Mutating a nanobody against a Nudix hydrolase

The target is a Nudix hydrolase domain-containing protein from Alphaproteobacteria, possibly a single domain of it. The site spans several strands, neighboring loops and the start of a helix.

Target sequence: MTKYPEQPVPGVGVVVFKENNVLVIKRRNPPRKGQWSIPGGKQKLGETWQDTAKREVREETGIEIRLIGLVDVVDAIIEDDKKNKNGKINRGPLRKKTNVAYHYTLIDCAAYWESGSLMAGSDATEAEWWPIDRLKELQLWSETERIIQKAKSLRNKEMNVER

Starting nanobody: QVQLQESGGGLVEAGGSLRLSCLGSGLTLSGLDMGWFRQAPGKEREFVASIYGRDGGTNYADSVKGRFTISRDNAKNTVYLQMSSLKPEDTAVYYCAGRAAFNFNVWGQGTQVTVSS

Predicted starting complex, target first:
């Protein structure tokens, strides 16, 4: 993550369903143990968010997906708690009026597994189909848990509208 | 630069209590999911407790449920772990961690808790 970005960083997260499972990945993280998350990453210049979703899932897991739709857009804004330390700090003019340390605009979407088998040894250290009923065991970021539940509702509406 | 600093560890007799603190510096903790993890010598780091930034919901490992309480004081930019009924098995280095988007993870340096029998 880039600290003190000059502008918000767009990212895409993807809830991928296969039956009653959701696709989760474990990334390599210092110190020592990765944590589970959904597939996703930074949007590249020239990509639509749909392009980013498909690319990130393919790169991280080897899976091809069929998009269901947009679930939510979430801002991850993390502030610096730093206050003016003293009047002796002469670091030149202070032009920033905000203490934003990190800022991501996250486009979260839902998809179905379409084809492919999970790849071992991708940029993620592991990828698994995980039962939706057991999400609490993974200690996901709370927004990811919320997004997965909202994605379930979107999927259910599509199944019911089929007629 | 250190963004999370744990304190409050030390040596305590079995059955005793300790309160760990995790102070944010250069990083506002409100809105982050915060957690405590621990690592005993020769073992893998394990989850202890977490508190959600969004709604304040809490989660505990089975091994500490009913004995440990995680809490947050946003005005002090601090997260706490109140530990009671301590057992020798609770001996470990305790780490504070924060997470948000994707793979945003911030870890403290750890504080040693040693529970004597």

None of these binders was made or tested; structures and outcomes alike are predictions. Numbering runs sequentially along each chain, without an antibody scheme. Mutations always belong to the nanobody, whose binding loops are CDR1, CDR2 and CDR3. The baseline is the best design so far.

Q: In CDR3, Arg99 contacts target Trp141, Phe102 target Gly40 and Leu106, Phe104 target Ile78, and Asn105 target Gln35. Would a mutant with Arg99→Lys, Phe102→Leu, Phe104→Tyr and Asn105→Tyr outcompete the starting design?

A: No, it is predicted to lose badly. No reliable pose emerges, so contacts cannot explain the loss.

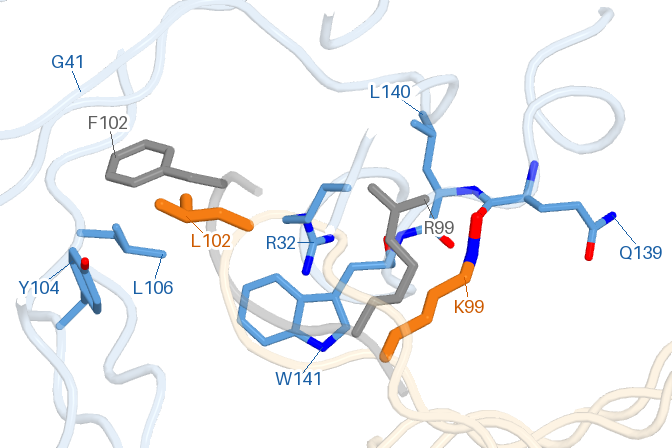
Phe102→Leu and Arg99→Lys near target Leu106 and Trp141, with old side chains gray, new ones orange and target residues blue. Dashes in these pictures mark polar contacts in a single prediction; the text goes by what most predictions agree on, which may be fewer bonds.

Q: Thr28 in CDR1 lies against target Glu79 and hydrogen-bonds to its backbone. Gain, loss or no change from Thr28→Asn?

A: A predicted gain, making this the baseline. Asn28 keeps the backbone pairing and bonds to the side chain of target Glu79, which may outweigh two lost bonds to target Asp81.

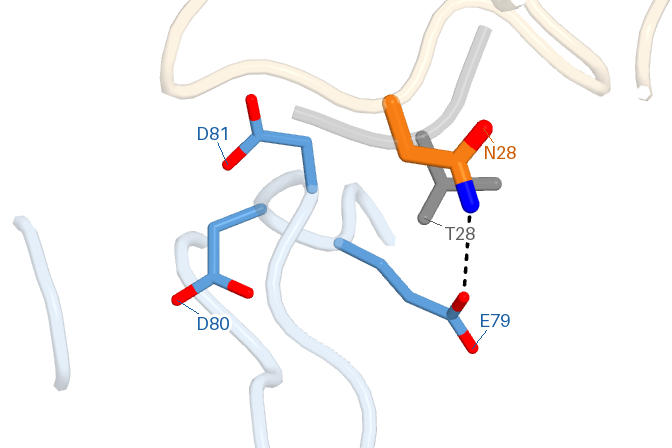
Thr28→Asn beside target Glu79, Asp80 and Asp81.

Q: In CDR3, the Asn103 backbone hydrogen-bonds to target Arg32, and Asn105 to target Gln35. How do Asn103→Phe and Asn105→Glu affect this binder?

A: The mutant probably outperforms the baseline, and replaces it. Phe103 nestles against target Met1, Gly41, Tyr104 and Leu106, while Glu105 bonds to both backbone and side chain of target Gln35. Either ring burial or the added bond could be responsible.

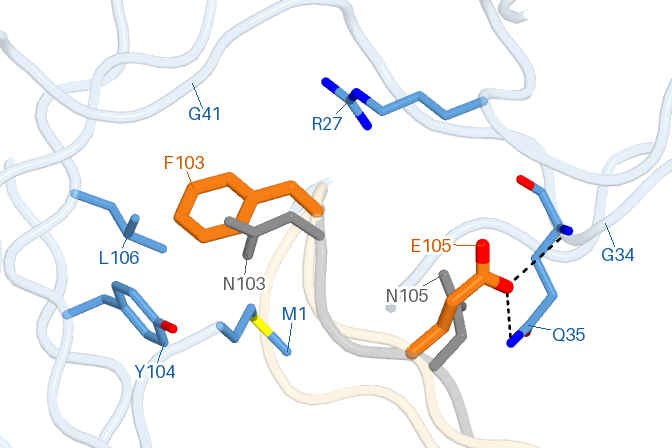
Asn103→Phe and Asn105→Glu with target Met1, Gln35, Tyr104 and Leu106.

Q: The Gly26 backbone in CDR1 bonds to target Lys3 and Asp81, and Glu105 holds target Gln35. Might Gly26→Tyr with Glu105→Tyr bind more poorly?

A: Yes, far poorer binding is expected. The nanobody shifts, leaving Tyr105 on target Ile78 and Tyr26 grazing target Lys82. Losing the Gln35 bonds and some CDR1 packing may explain it.

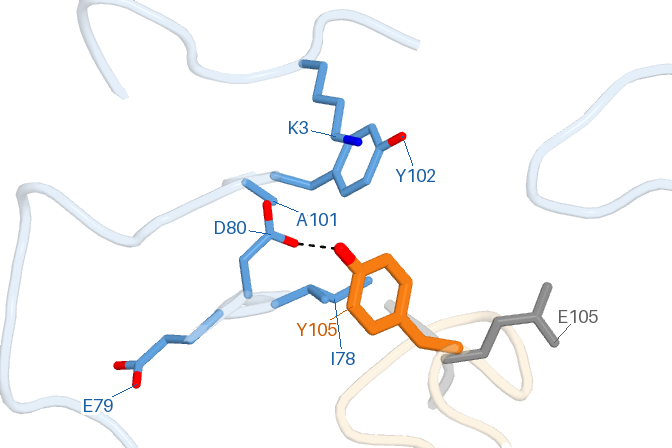
Glu105→Tyr near target Ile78 and Tyr102, with the old binder overlaid on the new pose.

Q: Asp33 in CDR1 touches target Trp141 and hydrogen-bonds to target Ser142; Phe103 covers target Tyr104 and Leu106. Hypothetically, would Asp33→Leu with Phe103→Gln make binding worse or better?

A: Far worse, by prediction, with no dependable pose to inspect. Leucine's side chain cannot hydrogen-bond and glutamine is a polar substitute for a packed ring, so either could contribute.

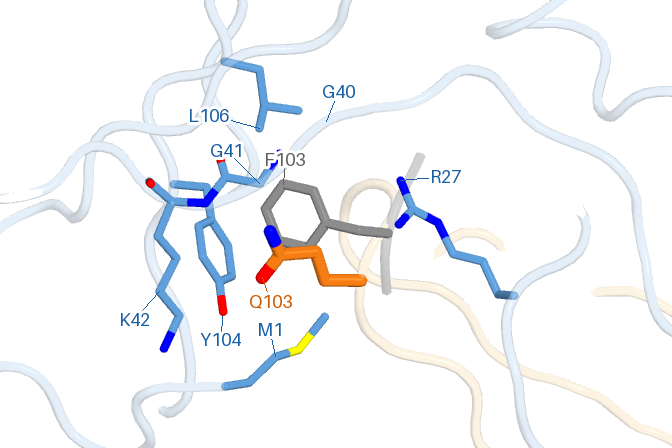
Phe103→Gln near target Gly41, Tyr104 and Leu106.

Q: Gly26 bonds to target Lys3 and Asp81, and Phe102 sits among target Val12, Gly13, Ile38, Gly40 and Leu106. Briefly, what do Gly26→Leu and Phe102→Tyr do to binding?

A: No clear effect is predicted, and neither is kept. The nanobody's Tyr102 adds hydrogen bonds to target Asp108 and Arg27, while Leu26 loses the bond to target Asp81. The pocket seems to tolerate a polar group.

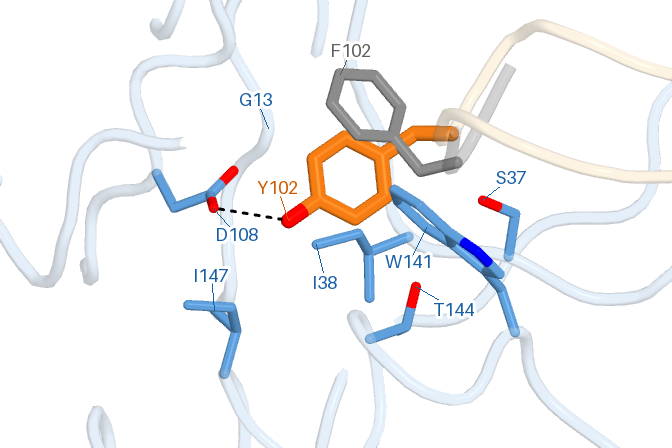
Phe102→Tyr with target Ile38, Asp108 and Trp141.

Q: Asp33 rests on target Trp141 and bonds to the backbone and side chain of target Ser142. Would the Asp33→Ser mutant outcompete the baseline?

A: No, plausibly it would lose. Ser33 hardly reaches either residue, and the nanobody's Tyr52 loses its bond to target Glu145. Aspartate's reach and charge probably suit the start of a helix, where backbone NH groups are exposed.

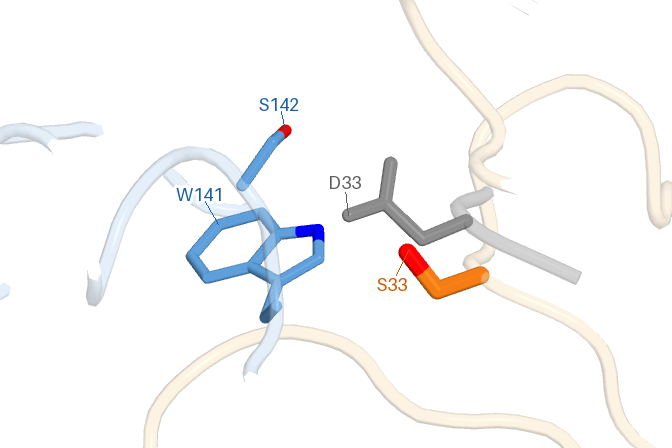
Asp33→Ser beside target Trp141 and Ser142.

Q: Leu27 in CDR1 leans on target Ile78 and Tyr102. Gain, loss or no change from Leu27→Val?

A: Essentially no predicted change, so Leu27 stays. The shorter valine makes only glancing contacts, but the nanobody's Val2 now meets target Tyr102, perhaps compensating.

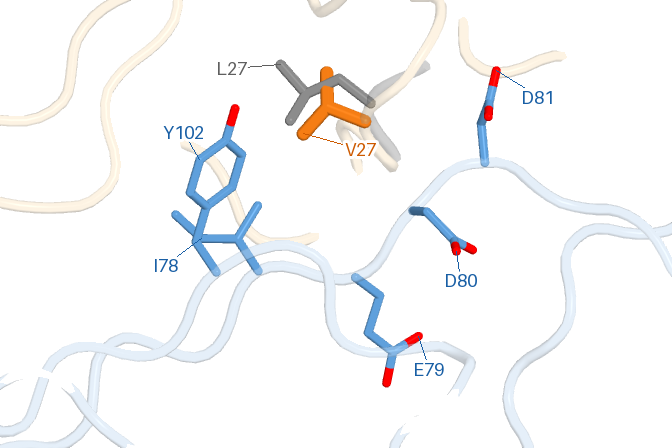
Leu27→Val near target Ile78 and Tyr102.

Q: In CDR3, Ala101 touches target Trp141, and Phe104 target Met1, Ile78 and Tyr102. How does Ala101→Glu with Phe104→Leu compare with the baseline?

A: It probably underperforms. Leu104 keeps the same partners. Glu101 bonds to target Thr144 but approaches target Asp108, and Phe102 loses its backbone bond to target Ser37. Repulsion between the acids is a plausible cause, though neither mutation is isolated.

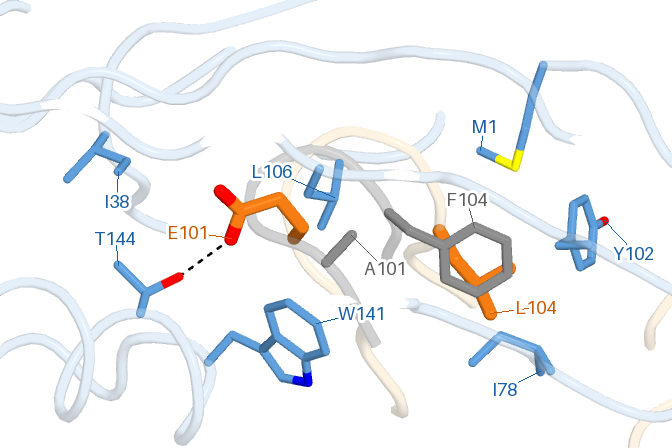
Ala101→Glu and Phe104→Leu with target Ile78, Trp141 and Thr144.

Q: Asp33 bonds to target Ser142, and Phe102 fills the pocket around target Gly13 and Ile38. Might Asp33→Tyr with Phe102→Ile weaken binding?

A: Yes, much weaker binding is expected. The pose moves, Tyr33 bonds to target Glu143 instead, and Ile102 retains only target Gly40. Disturbing two anchors together probably accounts for it.

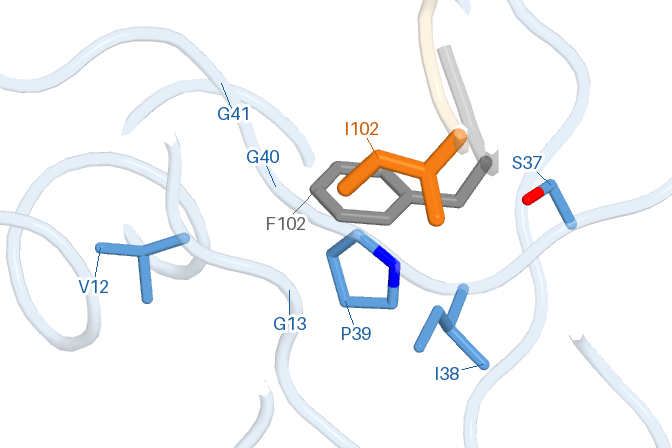
Phe102→Ile near target Gly13, Ile38 and Gly40.

Q: Ala100 in CDR3 touches target Ile78. Hypothetically, would Ala100→Met make binding worse or better?

A: Neither, as modelled, and the baseline stands. Met100 also reaches target Ala76, but Arg99 and Ala101 in the same loop lose contacts, possibly cancelling the benefit.

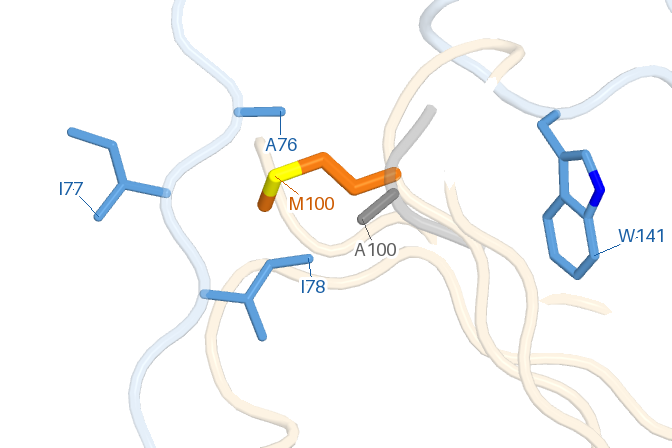
Ala100→Met beside target Ala76 and Ile78.

Q: Ala100 and Ala101 touch target Ile78 and Trp141, respectively. Briefly, how do Ala100→Leu and Ala101→Val affect binding?

A: They improve predicted binding, and both are carried forward. Leu100 adds target Tyr102, and Val101 adds target Tyr104 and Leu106. Together, the larger side chains probably cover this hydrophobic strand surface more fully.

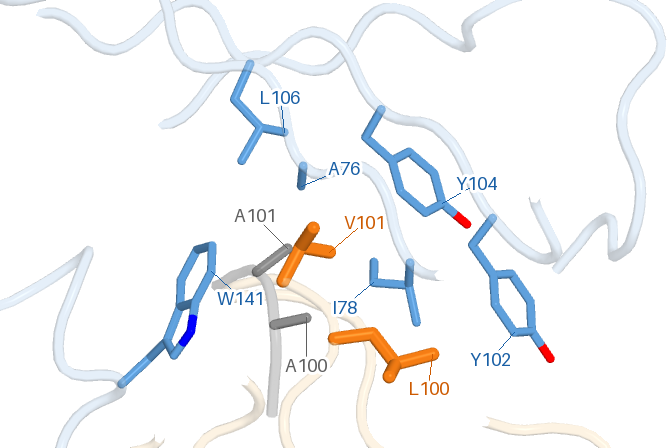
Ala100→Leu and Ala101→Val with target Ile78, Tyr102, Tyr104 and Leu106.

Q: Gly26 bonds to target Lys3 and Asp81, and Asp33 to target Ser142; Phe102 contacts target Ile38, and Phe103 target Gly41 and Tyr104. Would Gly26→Lys, Asp33→Arg, Phe102→Tyr and Phe103→Trp together outcompete the baseline?

A: No, a heavy loss is predicted. Lys26 keeps the backbone bonds and both rings remain well packed, but Arg33 lacks the bonds to target Ser142, and the nanobody's Tyr52 loses its hydrogen bonds. Position 33 is a suspect, given the serine result, but cannot be singled out.

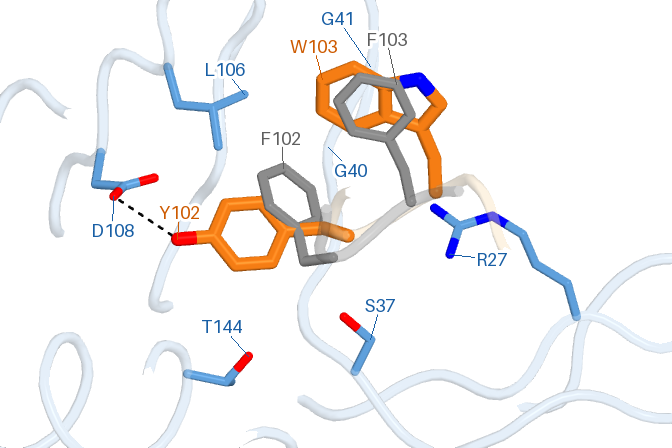
Phe102→Tyr and Phe103→Trp with target Gly41, Leu106 and Asp108.

Q: Asn28 pairs with target Glu79, and Phe102 occupies the pocket by target Ile38. In CDR2, Tyr52 bonds to target Lys136 and Glu145, while Gly57 has no lasting contact. Gain, loss or no change from Asn28→Thr, Tyr52→Ala, Gly57→Ser and Phe102→Asn?

A: A computed gain, and all four enter the baseline. Asn102 hydrogen-bonds to the backbone of target Ile38 and Pro39, and Thr28 to that of target Glu79 and Asp80. Ala52 only brushes target Ser142, and Ser57 finds no steady partner. The new bonds may outweigh the contacts lost with both rings, but the credit cannot be divided.

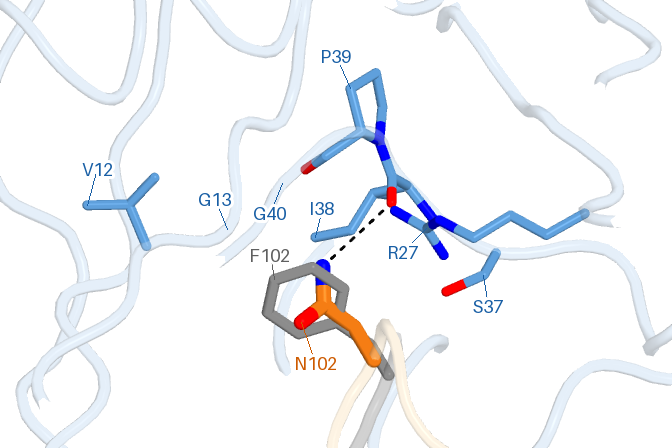
Phe102→Asn with target Arg27, Ser37, Ile38 and Pro39.

Q: Thr28 and Asn102 bond to target backbone, Leu100 covers target Ile78 and Tyr102, and Val101 target Tyr104 and Leu106. How does a mutant with Thr28→Ser, Leu100→Pro, Val101→Ser and Asn102→Arg compare?

A: It probably underperforms the baseline by a wide margin. Arg102 forms a salt bridge with target Asp108, but the bonds to target Ile38, Pro39 and Asp80 vanish, and Pro100 and Ser101 pack less. The charge pair apparently cannot repay these losses.

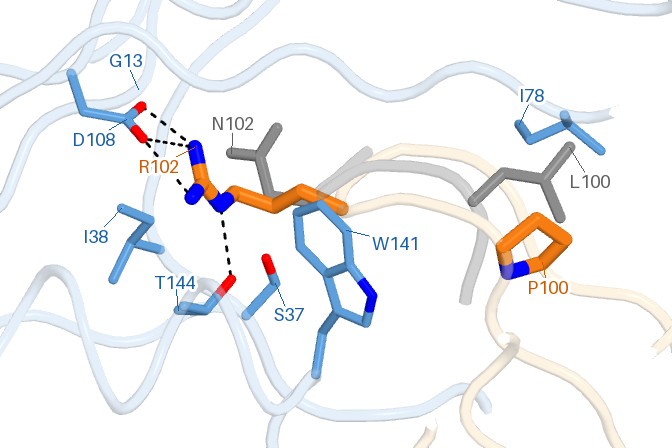
Asn102→Arg and Leu100→Pro with target Ile38, Ile78 and Asp108.

Q: Gly26 meets target Lys3 and Asp81 through its backbone. Might Gly26→Leu alone bind more poorly?

A: No, predicted binding is similar, and Gly26 stays. Leu26 keeps both bonds, which need no side chain, and its new contact with target Lys82 seems to add little.

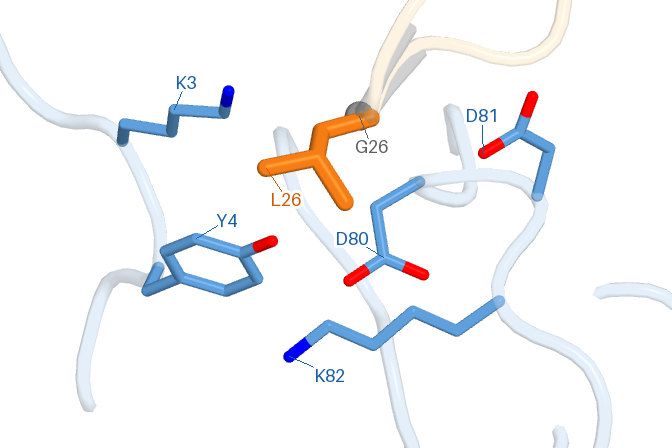
Gly26→Leu near target Lys3, Asp81 and Lys82.

The best design overall carries Tyr52→Ala, Gly57→Ser, Ala100→Leu, Ala101→Val, Phe102→Asn, Asn103→Phe and Asn105→Glu, with Thr28 restored. It is predicted to bind far better than the start, through a confidently modelled interface.

Final nanobody: QVQLQESGGGLVEAGGSLRLSCLGSGLTLSGLDMGWFRQAPGKEREFVASIAGRDGSTNYADSVKGRFTISRDNAKNTVYLQMSSLKPEDTAVYYCAGRLVNFFEVWGQGTQVTVSS

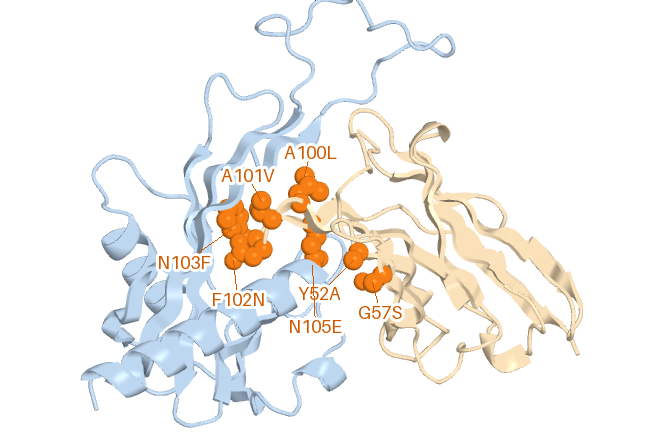
The final complex, with the target pale blue, the nanobody pale orange and side chains that differ from the start as orange spheres.

The predictions favor a CDR3 whose hydrophobic Leu100, Val101, Phe103 and Phe104 cover target Ile78, Tyr102, Tyr104 and Leu106, with Arg99 against target Trp141. Around these, they favor polar side chains that bond to target backbone: Asp33 at target Ser142, Asn102 at target Ile38 and Pro39, and Glu105 at target Gln35. Nanobody position 28 pairs with target Glu79 as either threonine or asparagine, while Leu26 and Val27 are tolerated.

The predictions discourage replacing Asp33, placing an acid at nanobody position 101 near target Asp108, putting tyrosine at 105, or making 101 and 103 polar. Only the Asp33 warning has support from a single mutation; the others are inferred from combinations.